Student: The target is a bacterial protein, the predicted RNA-binding protein YcfA of the HicA-like family: MSPKRPTETPKEVIRRLLADGWTERRGKGDHRNFVKPGHGVVTVDTGVREIPIGTLRNIYRVAGWPW

The starting binder is a nanobody: QVQLQESGGGLVQAGGSLRLSCAASGSISNILFMGWYRQAPGKEREFVAGITDRGRINYADSVKGRFTISRDNDTVYLQMNSLKPEDTAVYYCAAHLVDEDDGYEFRQYWGQGTQVTVSS

Predicted structure:
Amino acid sequence: MSPKRPTETPKEVIRRLLADGWTERRGKGDHRNFVKPGHGVVTVDTGVREIPIGTLRNIYRVAGWPW
Amino acid sequence: QVQLQESGGGLVQAGGSLRLSCAASGSISNILFMGWYRQAPGKEREFVAGITDRGRINYADSVKGRFTISRDNDTVYLQMNSLKPEDTAVYYCAAHLVDEDDGYEFRQYWGQGTQVTVSS
């Protein structure tokens, strides 16, 4: 049985990406793309209230954040 | 719409200091983040420093200890001390907003950039 992980909103994730030096590439719609040299691309779906946990884990992995 | 007005750039000798400012005006609600980015000729734009609406501050490793970001409402400042020739770049202010009344839209705005030149 795994411990519960708190959910996160698109606003919270984007705030952290920006504070961590990620730059939003020009984009439109609900899927926003962020880039940082030496990292892959992080895409945040702003159309959901909370980011699904599997998607959130992948964001953390690409961003290099401890899970 | 939002306008970002940058000021404070210029020419300075290595070891010197400059203070940049960036004022946001217009339809400014829910500014999530304001920050500084820079771009030297032939290089990609890189993050320098940023501050969130919750007061979280971060710096690029190359400027830690030399640059200080602060924010007063919708104006952000970048105090740049101990400047090096490698800090020479066009510095851009950016603001990210979320408009919760308009379908939870995220918007990004950039200033026109201000040149910082550090001579050796």
């Amino acid at each position: 049985m795994s411990p519960k992980r708190p959910t996160e909103t698109p606003k919270e994730v984007i705030r952290r990406l920006l504070a961590d030096g990620w730059t939003e590439r020009r984009g439109k719609g609900d899927h926003r793309n962020f880039v940082k040299p030496g990292h892959g691309v992080v895409t945040v779906d702003t159309g959901v209230r909370e980011i699904p946990i599997g998607t959130l884990r992948n964001i953390y992995r690409v961003a290099g954040w401890p899970w | 719409q939002v306008q970002l007005q940058e000021s404070g750039g210029g020419l300075v000798q290595a070891g010197g200091s400059l203070r940049l400012s960036c004022a946001a005006s217009g339809s400014i609600s829910n500014i999530l983040f304001m920050g500084w980015y820079r771009q030297a000729p032939g290089k990609e734009r890189e993050f320098v420093a940023g501050i969130t609406d919750r007061g979280r501050i971060n710096y690029a490793d190359s400027v830690k200890g030399r640059f200080t970001i602060s924010r007063d409402n919708d104006t952000v400042y970048l105090q740049m001390n101990s400047l090096k020739p490698e800090d020479t770049a066009v510095y851009y202010c950016a603001a990210h907003l979320v408009d919760e009344d308009d379908g939870y839209e995220f918007r990004q705005y950039w200033g026109q950039g201000t040149q910082v030149t550090v001579s050796s």

Where does it sit?

Tutor: Against a helical stretch of the target that includes Lys11, Ile14, Arg15, Leu18 and Ala19, the loop from Gly21 to Glu24, and strand residues Arg32 and Phe34. Numbering is sequential along each chain, not by an antibody scheme. Nothing here has been made or measured; structures and outcomes alike are computed.

Student: The binder's Phe106, in CDR3, rests on target Pro10, Lys11, Ile14 and Thr46, and its backbone hydrogen-bonds to Arg32. Phe106Tyr would impair recognition. True?

Tutor: Not true; predicted recognition stays steady, and the start remains the incumbent, our best so far. Tyrosine adds a hydrogen bond to the target's Lys11 backbone but packs less against Pro10 and Lys11, perhaps an even trade.

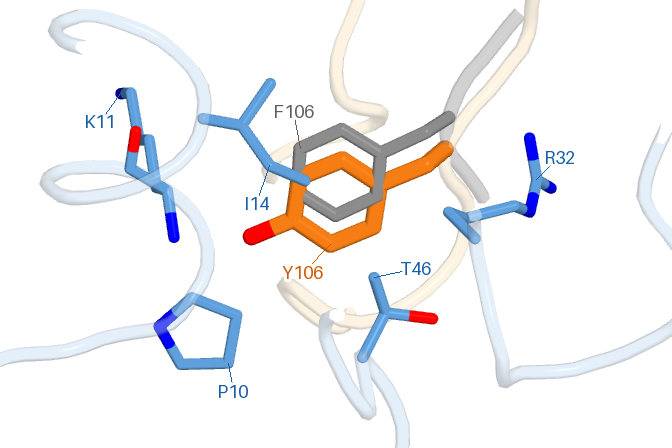
Phe106Tyr near target Pro10, Lys11, Ile14, Arg32 and Thr46, with the old side chain gray, the new orange and target residues blue. Each close-up shows one of several predicted models, with close polar atoms joined by dashes; only those that persist from model to model count as bonds in the text.

Student: In CDR2, Arg54 lies against target Arg15, positive beside positive. Does the binder bind better with Arg54Trp?

Tutor: No, it is predicted to bind far worse, with no reliable pose. The like charge is gone, but tryptophan may be too bulky here.

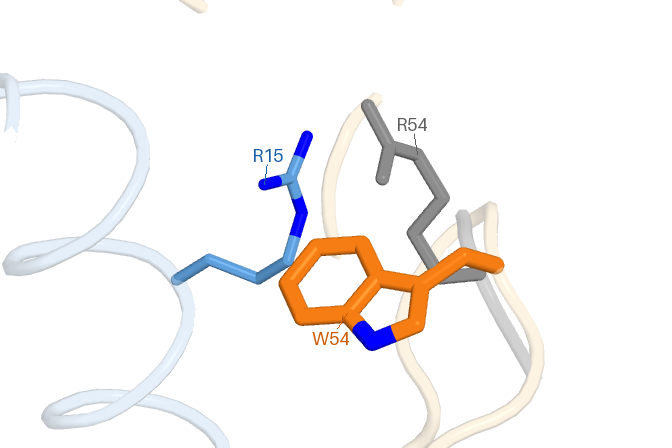
Arg54Trp laid onto the earlier pose, beside target Arg15.

Student: Gln108 in CDR3 grazes target Glu24. Is Gln108Asp expected to keep, gain or lose binding?

Tutor: Likely to lose a great deal, and no convincing pose emerges. Aspartate would put a negative charge near Glu24, a plausible source of repulsion.

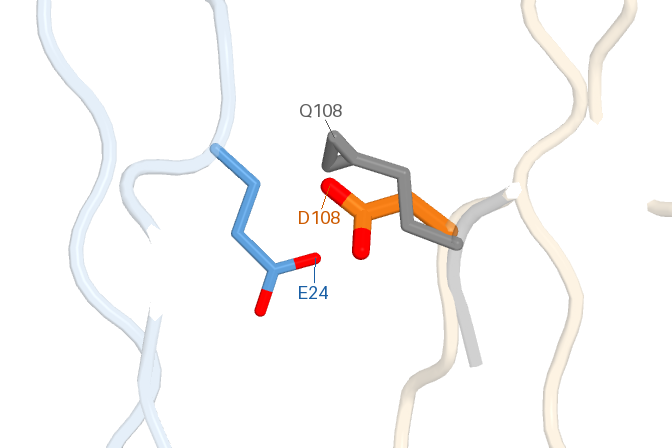
Gln108Asp laid onto the earlier pose, beside target Glu24.

Student: Asp53 in CDR2 forms a salt bridge with target Arg15. Would Asp53Leu help or hurt?

Tutor: Hurt, badly, in the prediction, which leaves the placement uncertain. Leucine cannot pair with the arginine's charge, probably removing an anchor.

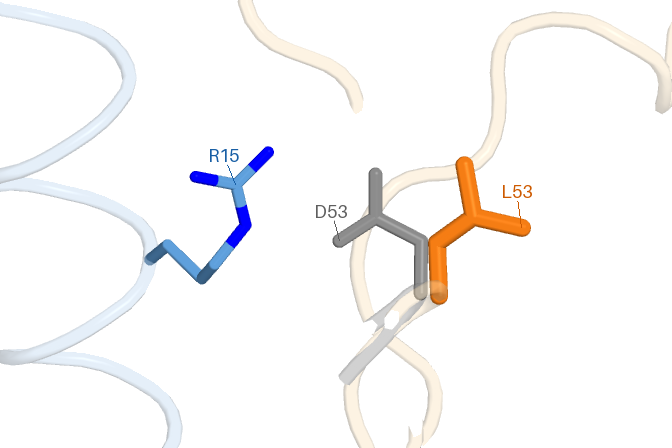
Asp53Leu laid onto the earlier pose, beside target Arg15.

Student: Glu100 in CDR3 has a salt bridge to target Lys11. Does Glu100Arg leave affinity intact?

Tutor: Yes, predicted affinity is about the same, so the incumbent stays. Arginine makes no lasting target contact, which suggests this bridge is dispensable.

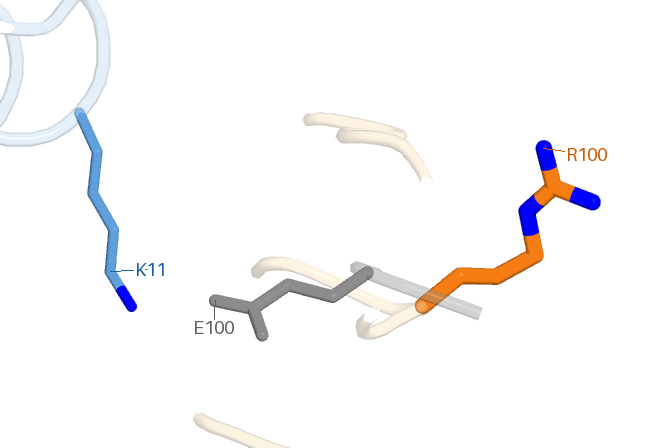
Glu100Arg beside target Lys11.

Student: Arg107 in CDR3 only brushes target Arg32. Arg107His would impair recognition. True?

Tutor: Not true; predicted recognition improves, and this becomes the incumbent. Histidine also just brushes Arg32, so contacts don't explain the gain. Less positive charge near that arginine might help.

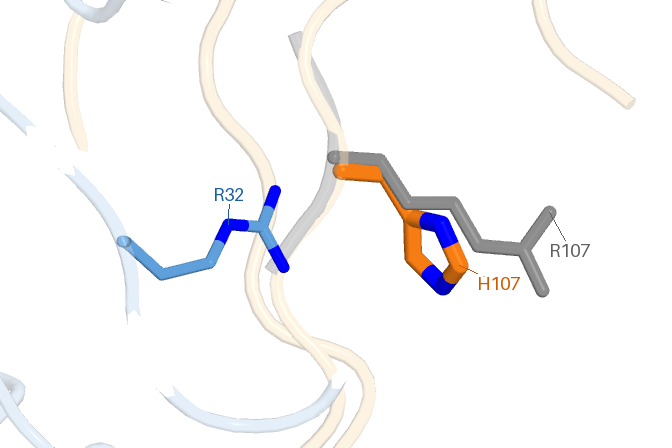
Arg107His beside target Arg32.

Student: His96 in CDR3 touches target Leu18 and hydrogen-bonds to Glu24. Is binding better with His96Tyr?

Tutor: Yes, modelled binding is better, and Tyr96 is carried forward. It retains the hydrogen bond and packs against target Ile14, Leu18, Glu24 and Phe34. The larger ring seems to fill a mostly hydrophobic patch while still satisfying the acid at its edge.

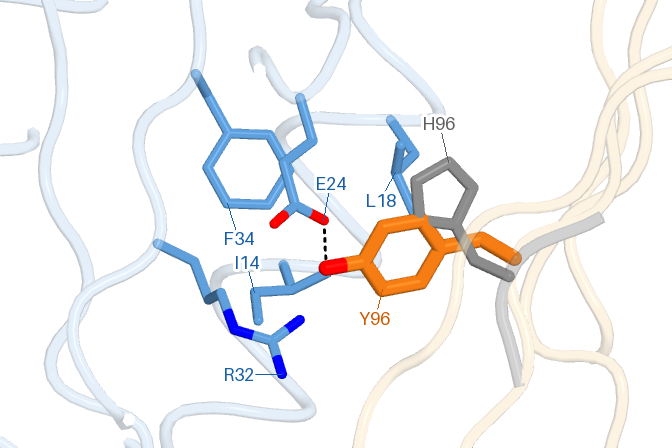
His96Tyr among target Ile14, Leu18, Glu24, Arg32 and Phe34.

Student: Thr52 in CDR2 sits against target Arg15 and Ala19. Should Thr52Gln keep, gain or lose binding?

Tutor: It is expected to lose heavily, with no dependable pose. Threonine is compact, and glutamine may be too long to fit against the helix.

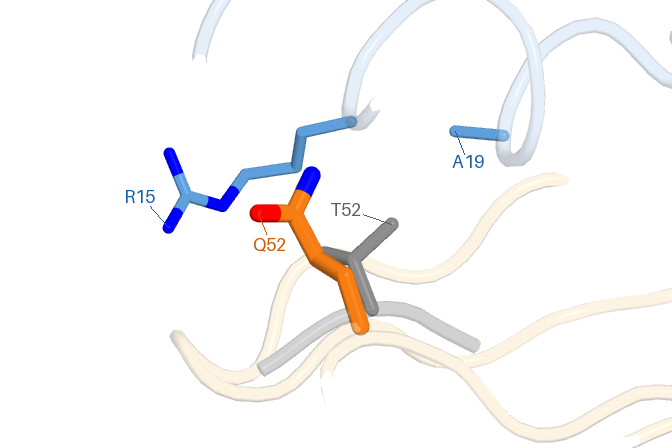
Thr52Gln near target Arg15 and Ala19.

Student: Phe33 in CDR1 contacts target Leu18. Would Phe33Tyr help or hurt the interaction?

Tutor: It is predicted to hurt greatly. Tyrosine touches target Leu18 and Ala19, while binder Tyr104 loses contact with target Lys11. Burying a hydroxyl against nonpolar residues may be costly, though the contacts hardly explain so large a drop.

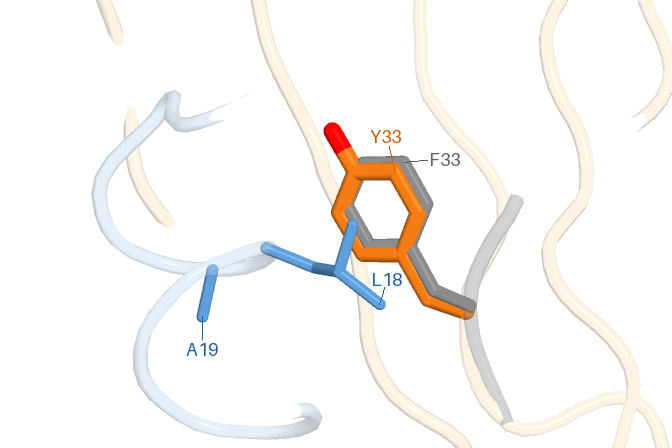
Phe33Tyr against target Leu18 and Ala19.

Student: Our Tyr96 covers target Ile14, Leu18 and Phe34 and bonds to Glu24. Does Tyr96Ile leave affinity intact?

Tutor: No, computed affinity drops sharply and the pose becomes uncertain. Isoleucine lacks both the ring and the hydrogen bond that histidine and tyrosine offer, so hydrophobicity alone appears insufficient.

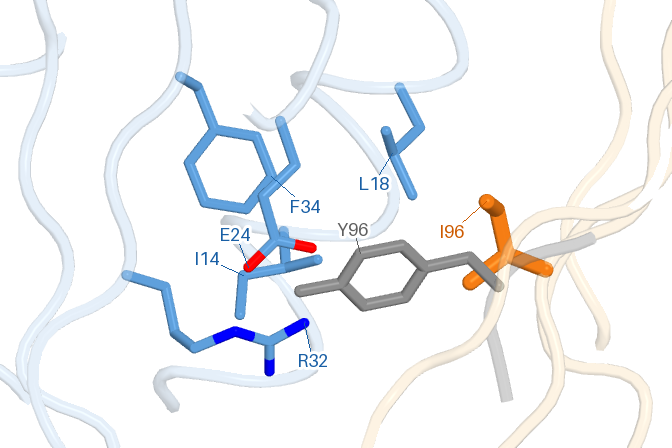
Tyr96Ile among target Ile14, Leu18, Glu24, Arg32 and Phe34.

Student: The binder's Arg54 still lies against the like-charged target Arg15. Arg54Ile would impair recognition. True?

Tutor: Not true; predicted recognition improves, giving a new incumbent. Isoleucine still packs against Arg15, although binder Thr52 loses touch with target Ala19. It probably relieves the repulsion without tryptophan's bulk.

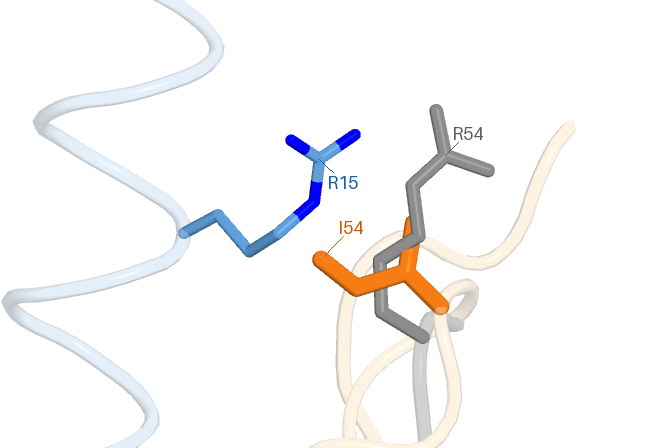
Arg54Ile against target Arg15.

Student: The binder's Gln108 now rests on target Glu24 and hydrogen-bonds to its backbone. Does Gln108Phe bind better?

Tutor: No, far worse by prediction. The ring meets target Leu18 and Thr23, but the hydrogen bond goes, and binder Leu32 leaves target Arg15. Neither phenylalanine nor aspartate has glutamine's hydrogen-bond donor, which may be what matters.

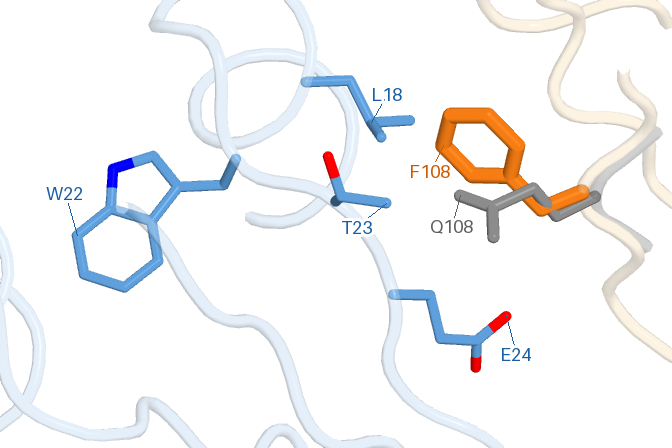
Gln108Phe near target Leu18, Trp22, Thr23 and Glu24.

Student: Arg56 in CDR2 is near the like-charged target Arg16, and Glu105 in CDR3 has no stable contact. Is Arg56Trp/Glu105Asp expected to keep, gain or lose binding?

Tutor: Likely to gain, and both substitutions join the incumbent. Trp56 lies against target Arg15 and Arg16, and Asp105 grazes target Arg32. Binder Glu100 and Tyr104 also gain packing on target Lys11 and Pro10, respectively. Aromatic rings suit arginine neighbors, and a repulsion is removed, but the credit cannot be assigned to either substitution alone.

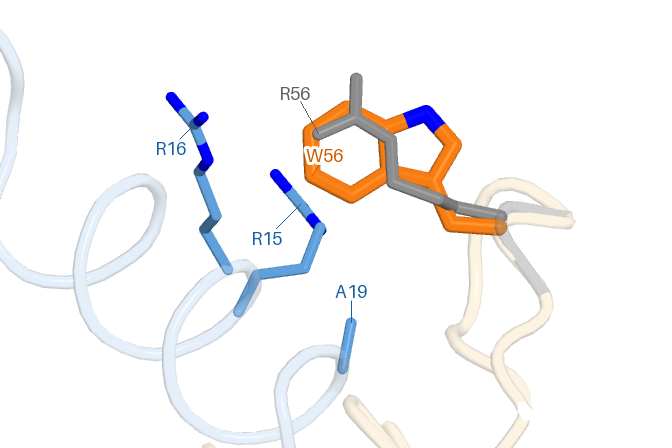
Arg56Trp near target Arg15, Arg16 and Ala19.

Student: In this incumbent, Gln108 retains its bond to the target's Glu24 backbone. Would Gln108Phe help or hurt now?

Tutor: Hurt, with another large predicted loss. The ring touches target Leu18, Thr23 and Glu24, while binder Phe106 comes off target Lys11. Again, added packing apparently cannot replace the hydrogen bond.

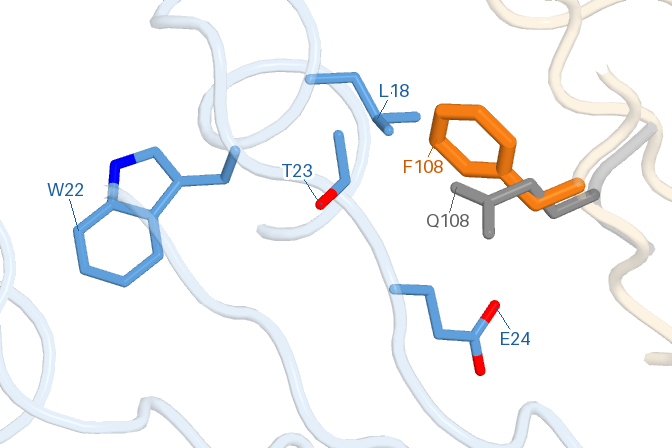
Gln108Phe near target Leu18, Trp22, Thr23 and Glu24.

Student: The binder's Thr52 now packs only against target Arg15. Does Thr52Gln leave affinity intact here?

Tutor: No, predicted affinity falls steeply, again without a trustworthy pose. The space seems just as tight with the new CDR2 neighbors.

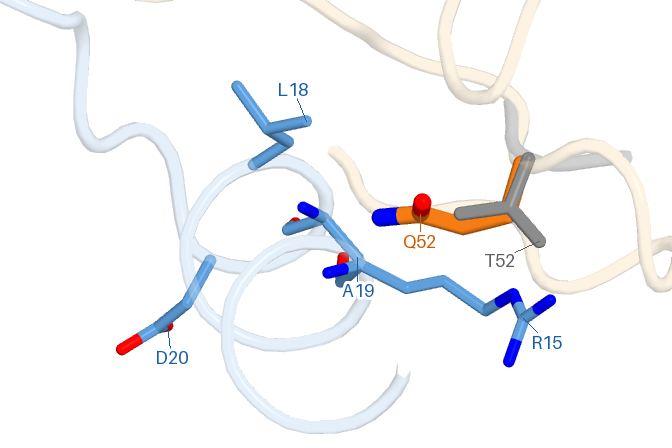
Thr52Gln laid onto the earlier pose, near target Arg15, Leu18, Ala19 and Asp20.

Student: The binder's Ile54 contacts target Arg15, and Tyr104 in CDR3 covers target Pro10 and Lys11. Ile54Arg/Tyr104Lys would impair recognition. True?

Tutor: True, predicted recognition is impaired. Arg54 again puts like charge beside Arg15, Lys104 only skims target Thr46 and Gly47, and binder Glu100 stops packing on Lys11. The earlier gain with isoleucine makes Arg54 a suspect, but the lysine's share is unknown.

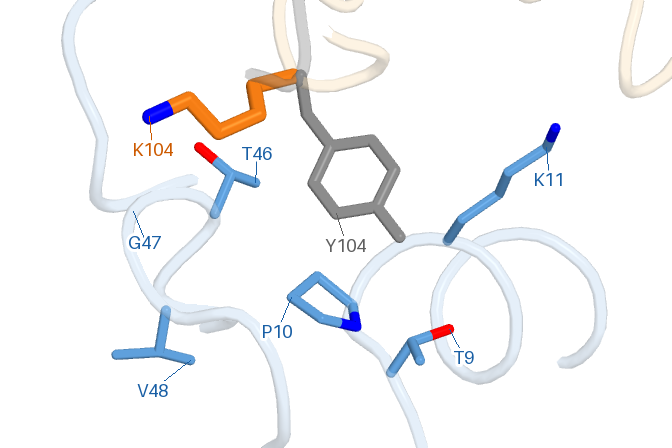
Tyr104Lys near target Pro10, Lys11, Thr46 and Gly47.

Student: With the incumbent's Tyr104 on target Pro10 and Lys11, does Tyr104Ile alone give better binding?

Tutor: No, about the same in the model, so tyrosine stays. Isoleucine makes only slight contact with target Lys11 and Thr46, while binder Asp105 gains a salt bridge to target Arg32. That may offset the lost packing.

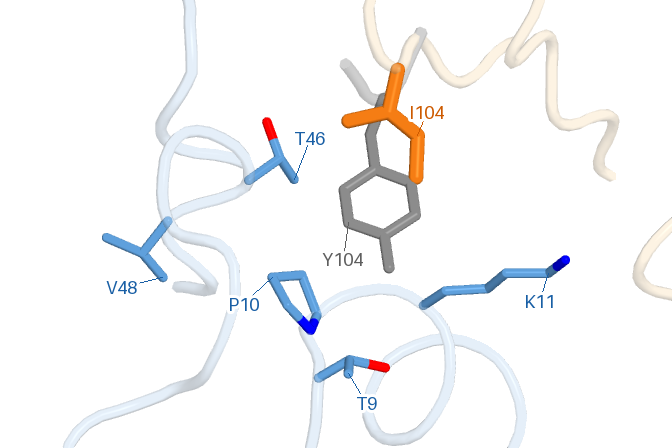
Tyr104Ile near target Pro10, Lys11 and Thr46.

Student: The binder's Asp53 still pairs with target Arg15. Should Asp53Gly keep, gain or lose binding?

Tutor: Likely to lose. Glycine makes no stable contact, though binder Leu32 picks up target Ile14. With leucine also doing poorly at position 53, the salt bridge looks like the missing ingredient.

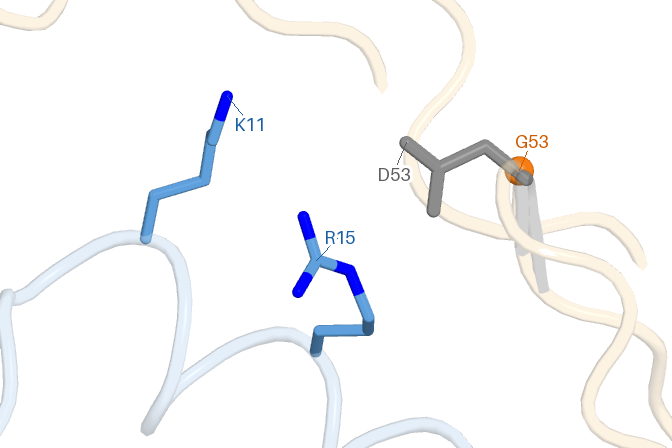
Asp53Gly near target Lys11 and Arg15.

Student: Leu32 in the binder's CDR1 lies against target Lys11 and Arg15. Would Leu32Asn help or hurt?

Tutor: Hurt severely, by prediction, leaving no credible pose. Lysine and arginine have long nonpolar stems, which leucine can cover and the smaller, polar asparagine probably cannot.

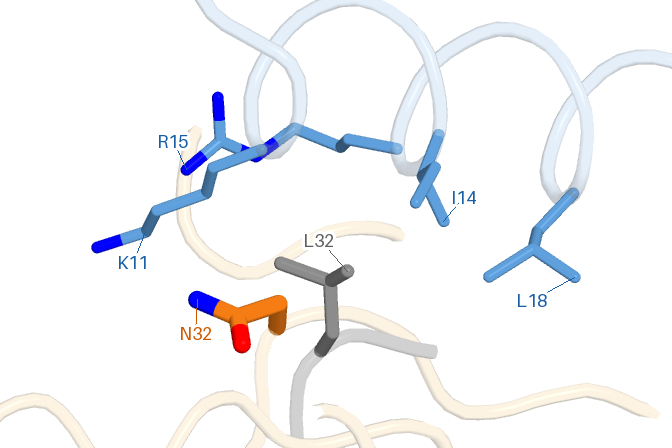
Leu32Asn near target Lys11, Ile14, Arg15 and Leu18.

Student: Which design is best overall?

Tutor: The one carrying Arg54Ile/Arg56Trp/His96Tyr/Glu105Asp/Arg107His. It is predicted to bind far better than the start, with a confidently modelled interface. Its sequence is: QVQLQESGGGLVQAGGSLRLSCAASGSISNILFMGWYRQAPGKEREFVAGITDIGWINYADSVKGRFTISRDNDTVYLQMNSLKPEDTAVYYCAAYLVDEDDGYDFHQYWGQGTQVTVSS

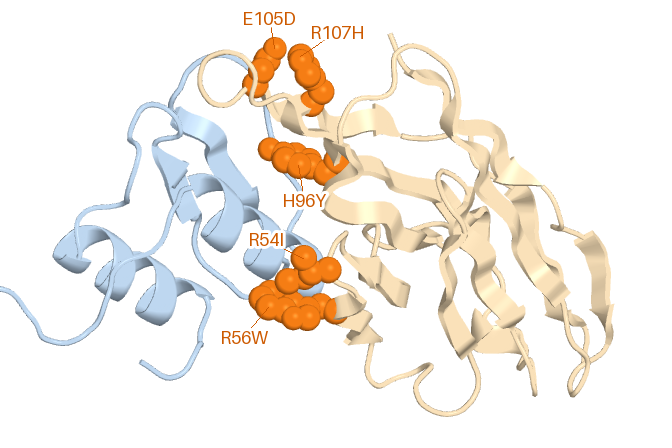
The final complex, target pale blue and binder pale orange, with side chains that differ from the start as orange spheres.

Student: What does this target want from a binder?

Tutor: Around target Arg15, the predictions favor an acid at binder position 53, compact threonine at 52, leucine at 32 and a modest hydrophobic residue such as isoleucine at 54. Tryptophan at 56 fits too, though it appears only alongside Asp105.

Around target Leu18 and Glu24, they favor phenylalanine at binder position 33, tyrosine at 96 for both packing and hydrogen bonding, and glutamine at 108 to bond with the target backbone. The binder's contacts near target Lys11 are more forgiving in CDR3: position 100 accepts arginine, 104 isoleucine and 106 tyrosine.

The predictions argue against positive charge beside the target's arginines, an acid at binder position 108, a longer side chain at 52, tryptophan at 54, and more polar replacements at 32 or 33. They also disfavor giving up the Arg15 salt bridge or either Glu24 hydrogen bond for a hydrophobic side chain.